Client: My target is the sensor histidine kinase TmoS from Candidatus Brocadiales: MSKKIMIIEDDQSFHDLYTELLEDTDYKITCTYDGVEAMKKLEEDKPDLIILDMLLDLMAGDTFFRLIRNMPEYVDIPIIVVSGYPEQAYVILKDMDKSLTFLNKTEVCEKLIGKINSRIG

The starting binder is this nanobody: QVQLQESGGGLVQAGGSLRLSCAASGRDVSNFLFGWFRQAPGKEREFVTAITKNGRPFNYADSVKGRFTISRDNAKNTAYLQMNSLKPEDTAVYYCAGFRSMSESPGGELDYWGQGTQVTVSS

Co-folded model of the target and the binder:
């Protein structure tokens, strides 16, 4: 079965970008627009990898991350953090999970597919 | 100094009700996402439910759906867990947690936990 990716992003332009970047892959994509929607979708269909934007309405991306770190059934899902503040995200999240992959939003077109493939490909 | 204080736990007969409170005090607590977790003896802590800063509850555990309701009073910075139709399986220490975004605590603490309150449901 194809591996499943959940995208958590409130900006439609970035959803369009992710979808275009991944259209030639075999990955199955679930798009979510806020952390609460993402939590519901996790219960319905657990993904193999999460792409997480740190700037979300309703529930901030770092808050979503910390919440699922306290939920054993989701704690092992690989996460790629996408942020406009990669240095800040790296410093704050470094002690939480050294296995996190960080991308600046400006790096997505060049690097995202490679990072996904290295974690689940 | 952010602190979370749970109250409202105790001993109750099966079928009964309890209301837990979690009062947050300290700086910048109005933006918390409040969560309730519980831990029975010999088991891992499990997630029960949470509520956003804007009052939207989410992700009730299947074992409590329809029986438990989370709410908050932002004027008091307090979250509540109304527990109805209690069962012996609900016996646990219940923990309140508060989560903040990195933008509100840069380089500092993001998670806050209460000390827990015991709920015991007798058959």
């Amino acid at each position: 079965m194809s591996k499943k990716i959940m995208i958590i992003e409130d900006d439609q332009s970035f959803h369009d970008l992710y979808t275009e970047l991944l259209e030639d892959t075999d990955y199955k994509i679930t798009c979510t627009y806020d952390g609460v929607e993402a939590m519901k979708k996790l219960e319905e269909d657990k993904p193999d990898l999460i792409i997480l934007d740190m700037l979300l309405d309703l529930m901030a991306g770092d808050t979503f991350f910390r919440l699922i770190r306290n939920m054993p059934e989701y704690v092992d899902i690989p996460i790629i953090v996408v942020s406009g503040y990669p240095e800040q995200a790296y410093v704050i999240l470094k002690d939480m999970d050294k296995s996190l992959t960080f991308l600046n939003k400006t790096e997505v077109c060049e690097k995202l597919i490679g990072k996904i493939n290295s974690r689940i490909g | 100094q952010v602190q979370l204080q749970e109250s409202g736990g105790g001993l109750v007969q099966a079928g009964g009700s309890l209301r837990l409170s979690c009062a947050a005090s300290g700086r910048d607590v109005s933006n918390f996402l409040f969560g309730w977790f519980r831990q029975a003896p010999g088991k891992e802590r499990e997630f029960v439910t949470a509520i956003t800063k804007n009052g939207r509850p989410f992700n009730y555990a299947d074992s409590v759906k329809g029986r438990f309701t989370i709410s908050r009073d932002n004027a008091k910075n307090t979250a509540y867990l109304q527990m109805n139709s209690l069962k012996p399986e609900d016996t646990a220490v219940y923990y309140c947690a508060g989560f903040r975004s990195m933008s509100e605590s840069p380089g500092g603490e993001l998670d806050y936990w209460g000390q827990g309150t015991q709920v015991t449901v007798s058959s």

How does it sit?

Consultant: Numbering each chain sequentially, without an antibody scheme, the binder's L33, F47 and F58 cover a hydrophobic patch that includes target V36, M59 and L67. CDR3 lies across target D62 and R66, while framework F37 and W113 meet target N70. All structures and binding effects here are model predictions, and experiments might show something different.

Client: Each step builds on the template, the best design so far. What about L33→D + N54→I?

Consultant: In CDR1, L33 rests against target M59 and T63; N54 in CDR2 has no steady partner. The pair is predicted to be severely damaging, and no reliable binding pose emerges. Burying a carboxylate beside methionine is a plausible cause, though the two mutations aren't separated.

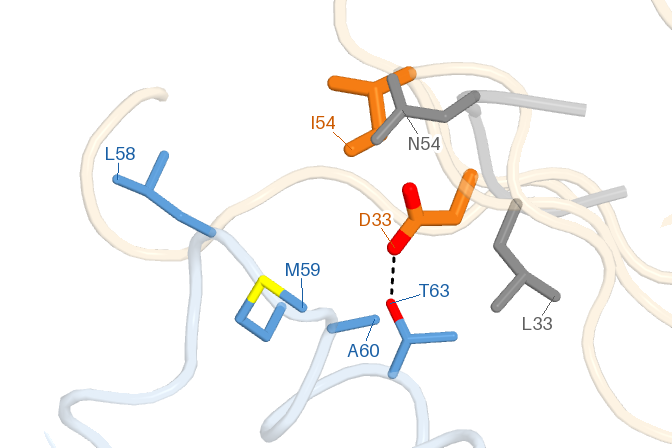
L33→D + N54→I near target L58, M59, A60 and T63, with old side chains gray, new ones orange and target residues blue. Here and below, any dashes link polar atoms that lie close in one sampled model; the text follows the consensus of the predictions, so the two can differ.

Client: And S101→K + M102→V, in CDR3?

Consultant: S101 grazes target A60, D62 and T63. M102 contacts target D62, I92 and L93, with a backbone hydrogen bond to D62. The calculation strongly disfavors this step and cannot place the binder with confidence. Valine may lack methionine's reach, or lysine may crowd the loop.

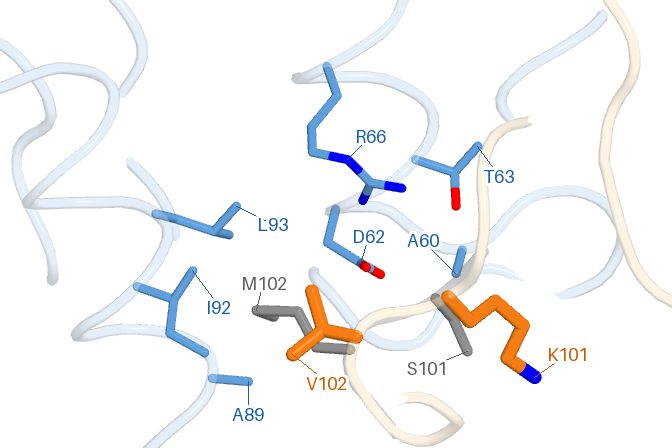
S101→K + M102→V beside target D62, T63, I92 and L93.

Client: What happens with N59→Y + S101→G?

Consultant: N59 in CDR2 hydrogen-bonds to target E43 and the backbone of M39, while S101 has only those glancing contacts. Predicted affinity is lower. Tyrosine leans on target E43 and M71 but makes neither bond, and binder W113 loses target N70. Glycine keeps serine's light contacts, so I suspect the missing bonds, although a looser CDR3 could contribute.

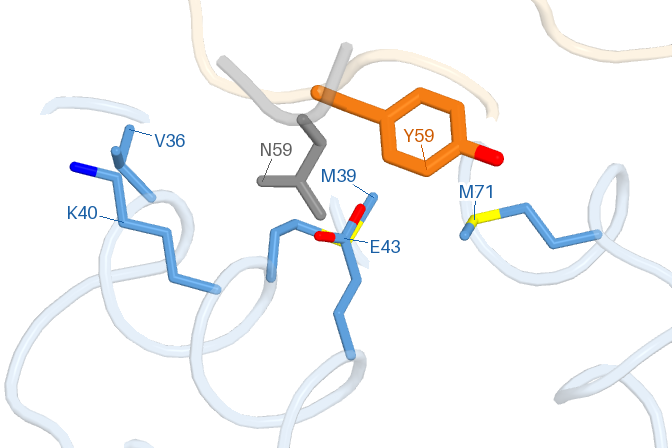
N59→Y among target M39, E43 and M71.

Client: How about R56→P + F58→Y?

Consultant: Both CDR2 residues touch target V36, and F58 also reaches M39, M59 and L67. The modelled interface deteriorates sharply, leaving no trustworthy pose. Proline might distort the loop, or the added hydroxyl might be stranded among nonpolar side chains.

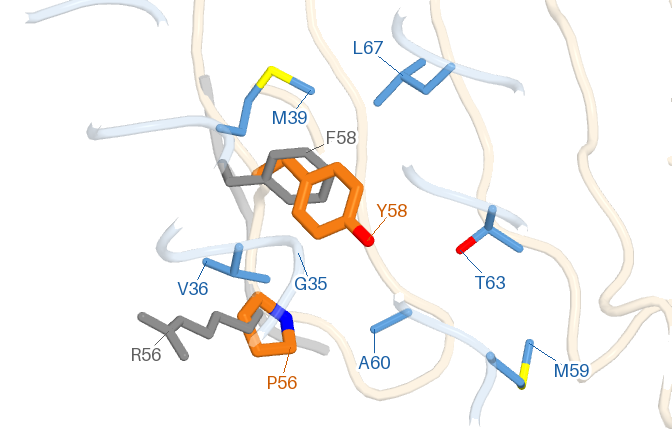
R56→P + F58→Y with target V36, M39, M59 and L67.

Client: And R56→G + L110→H?

Consultant: R56 lies against target V36, and L110 in CDR3 against target R66. Predicted affinity is far lower, with no dependable pose to inspect. Glycine could make CDR2 too flexible, and histidine may suit the arginine less well than leucine does; either could be responsible.

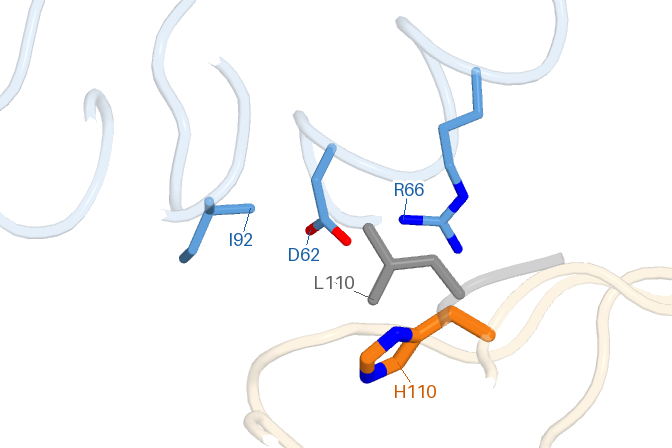
L110→H near target D62, R66 and I92.

Client: What does F99→D do alone?

Consultant: This CDR3 ring lies against target R66 and L67. Replacing it is predicted to be highly damaging, and the binder's placement becomes uncertain. Aspartate could in principle pair with arginine, but this position seems to need nonpolar bulk more than a complementary charge.

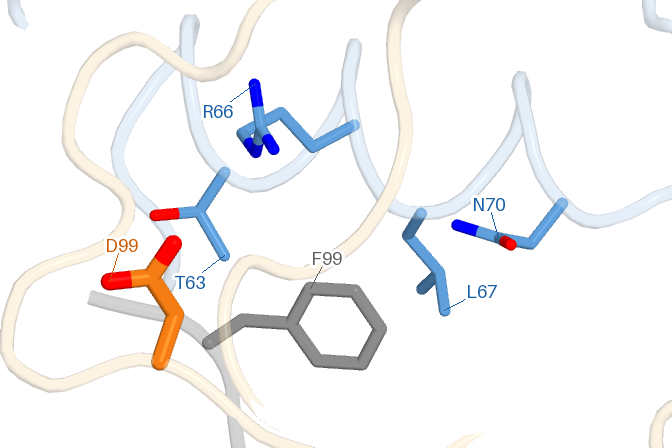
F99→D laid onto the template's pose, beside target T63, R66, L67 and N70.

Client: And F99→Y?

Consultant: From the same contacts with target R66 and L67, the modelled interface deteriorates, though less than with aspartate. Tyrosine keeps both partners, adds target T63 and hydrogen-bonds to N70, so the contacts don't explain the loss. Perhaps stripping water from the hydroxyl costs more than the bond repays. The starting design is still the template.

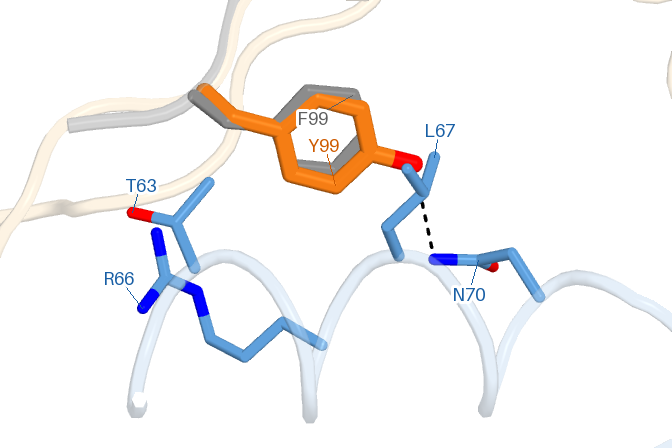
F99→Y with target T63, R66, L67 and N70.

Client: What about S103→F?

Consultant: S103 in CDR3 has no lasting contact with the target. The mutation is predicted to be advantageous and enters the template. The ring reaches target D62, Y85 and Y90, while binder S101 gains hydrogen bonds to target D62 and T63. It probably covers an unused aromatic patch and steadies the neighboring loop.

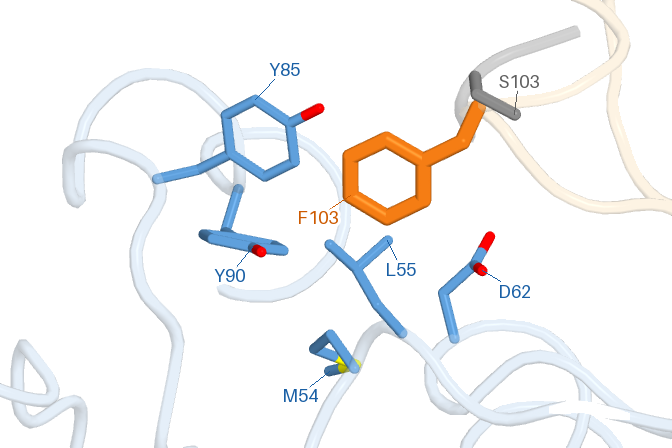
S103→F near target M54, L55, D62, Y85 and Y90.

Client: How does R100→K + L110→A fare?

Consultant: Both CDR3 residues engage target R66, R100 through a backbone hydrogen bond and L110 through packing. The pair is predicted to be tolerated, with no clear gain, so the template stays. Lysine only brushes target D62 and T63, and alanine still touches R66. Neither original side chain seems essential here.

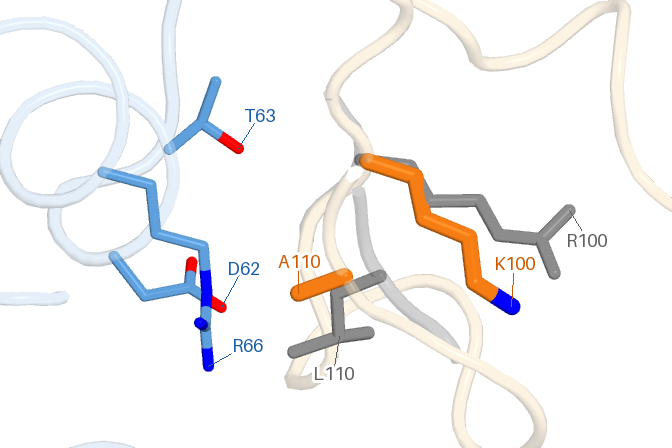
R100→K + L110→A beside target D62, T63 and R66.

Client: And F99→W + D111→L?

Consultant: F99 now contacts target R66, L67 and N70, and D111 in CDR3 forms a salt bridge with R66. This step is heavily disfavored by the calculation, which finds no convincing pose. Leucine cannot keep the charge pair and tryptophan may be too large, but their shares are unknown.

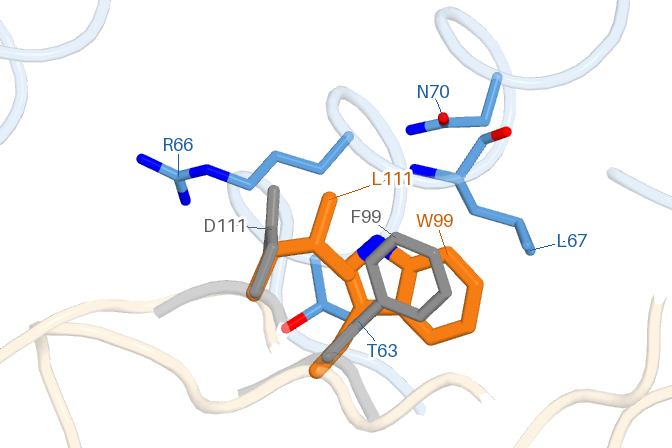
F99→W + D111→L with target T63, R66, L67 and N70.

Client: What about F58→L + R100→V?

Consultant: Binder F58 spans target V36, M39, M59 and L67, while R100 has its backbone bond to target R66. Predicted affinity is higher, and both mutations join the template. Leucine keeps only V36 and M59, valine preserves the backbone bond, and binder L110 gains its own to R66. A smaller residue may settle more easily into the patch, or removing a positive charge near R66 may help; neither mutation can take sole credit.

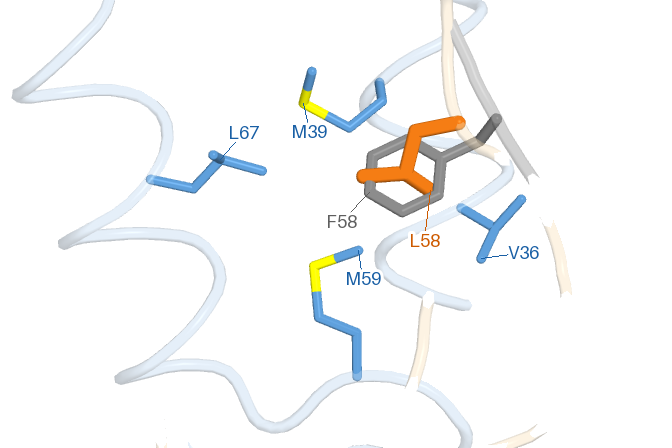
F58→L among target V36, M39, M59 and L67.

Client: And F103→R?

Consultant: In this template, F103 nestles against target L55, Y85 and Y90. The mutation is predicted to be damaging. Arginine retains L55 but loses both tyrosines, which supports the idea that this patch prefers an aromatic ring to a flexible, charged chain.

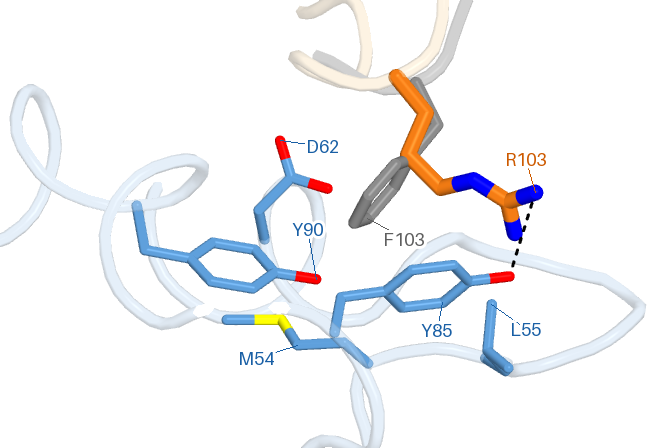
F103→R near target L55, Y85 and Y90.

Client: What does N54→R do?

Consultant: Binder N54 just skims the target's L58. With arginine, predicted affinity is lower. That local contact stays marginal, but others shift: binder R56 loses target V36, and binder F103 trades target Y85 for M54. The effect may be indirect, and the contacts give no clear cause.

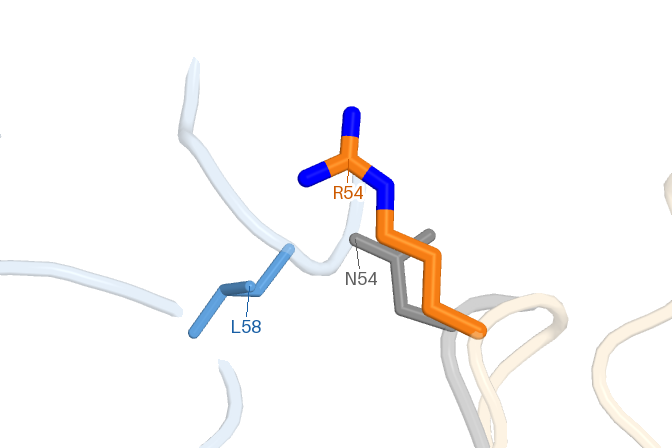
N54→R beside target L58.

Client: How about L58→M + N59→Y on the binder?

Consultant: Binder L58 touches target V36 and M59, and N59 has its hydrogen bonds to target M39 and E43. The calculation disfavors the pair. Methionine regains contact with target M39 and L67, but tyrosine again forfeits both bonds. Two setbacks sharing N59→Y point toward those bonds, although neither isolates the mutation.

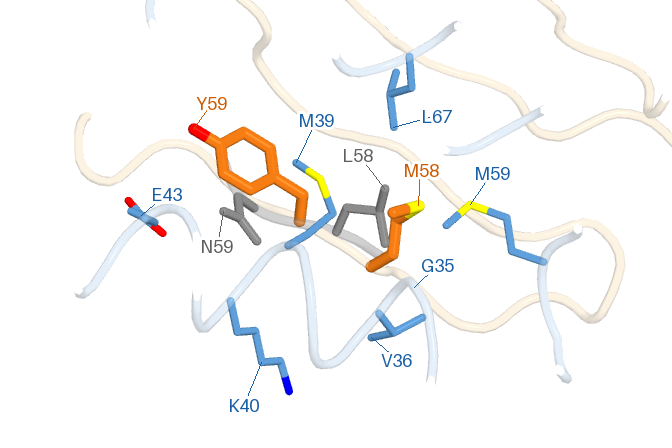
L58→M + N59→Y with target V36, M39, E43, M59 and L67.

Client: And F32→D + T52→I?

Consultant: F32 in CDR1 has no stable target contact, and T52 in CDR2 lightly brushes target V36, L58 and M59. Predicted affinity is essentially unchanged, so neither is kept. Aspartate stays clear of the target, isoleucine settles against V36, and binder L110 reaches target I92. The effects may be small or may cancel.

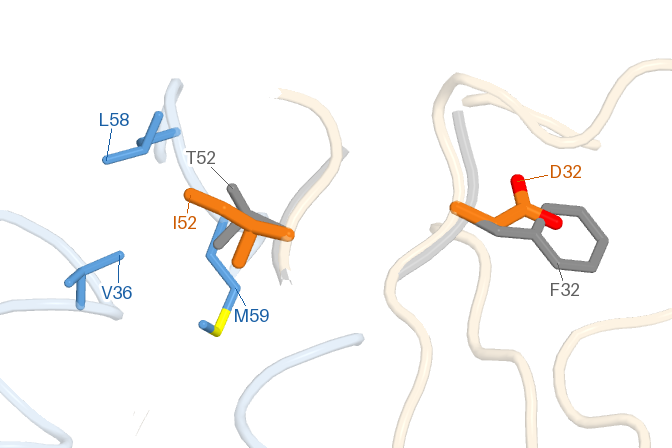
F32→D + T52→I with target V36, L58 and M59.

Client: What about T52→I + R56→V?

Consultant: T52 has those same faint contacts, and R56 rests on target V36. The modelled interface improves, and this becomes the template. Isoleucine only grazes the target, valine has no steady partner, binder L110 gains target I92, and F99 loses target L67. That hardly explains the gain. Since T52→I brings no net benefit alongside F32→D, R56→V may matter, perhaps by shaping the loop, but it is never tested alone.

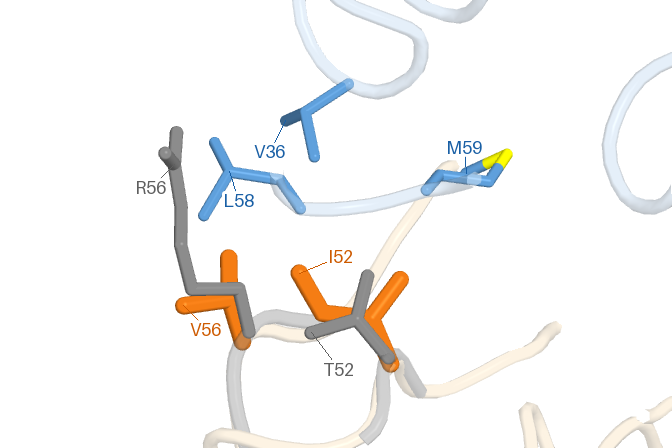
T52→I + R56→V near target V36, L58 and M59.

Client: Which design comes out best overall?

Consultant: The one carrying T52→I + R56→V + F58→L + R100→V + S103→F. The calculation favors it far above the start and models its interface with confidence. Its sequence is: QVQLQESGGGLVQAGGSLRLSCAASGRDVSNFLFGWFRQAPGKEREFVTAIIKNGVPLNYADSVKGRFTISRDNAKNTAYLQMNSLKPEDTAVYYCAGFVSMFESPGGELDYWGQGTQVTVSS

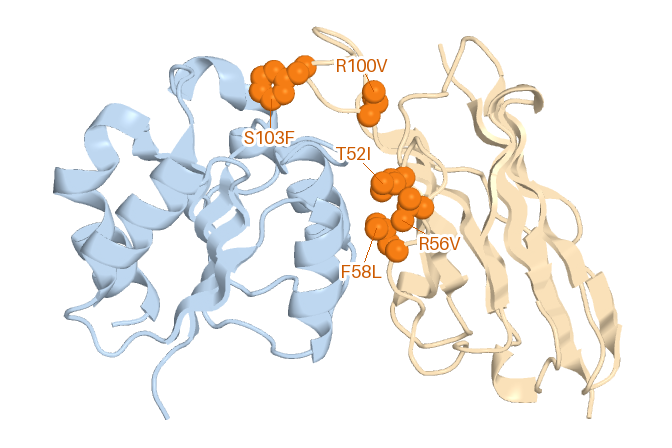
The final complex, with the target pale blue, the binder pale orange and side chains that differ from the start as orange spheres.

Client: So what does this target want from a binder?

Consultant: The predictions favor nonpolar cover on two patches. Binder L33, F47 and L58 cover the one around target V36, M59 and L67. On the other, a long hydrophobic M102 reaches target Y90 and L93, and an aromatic F103 meets target M54, L55, Y85 and Y90.

They also favor surrounding target R66 with phenylalanine at binder position 99, an acidic partner at 111, and backbone hydrogen bonds from 100 and 110, where the side chains have more latitude. Small polar residues supply further bonds, N59 to target M39 and E43 and S101 to target D62, while framework F37, R45 and W113 engage target N70.

Single mutations argue against aspartate or tyrosine at binder position 99 and arginine at 54 or 103. Paired mutations warn, less certainly, against charging L33, shortening M102, putting proline at 56 or tyrosine at 59, and giving up the D111 salt bridge. Extra contacts alone are a poor guide to predicted affinity, since a side chain can touch more of the target and still be disfavored.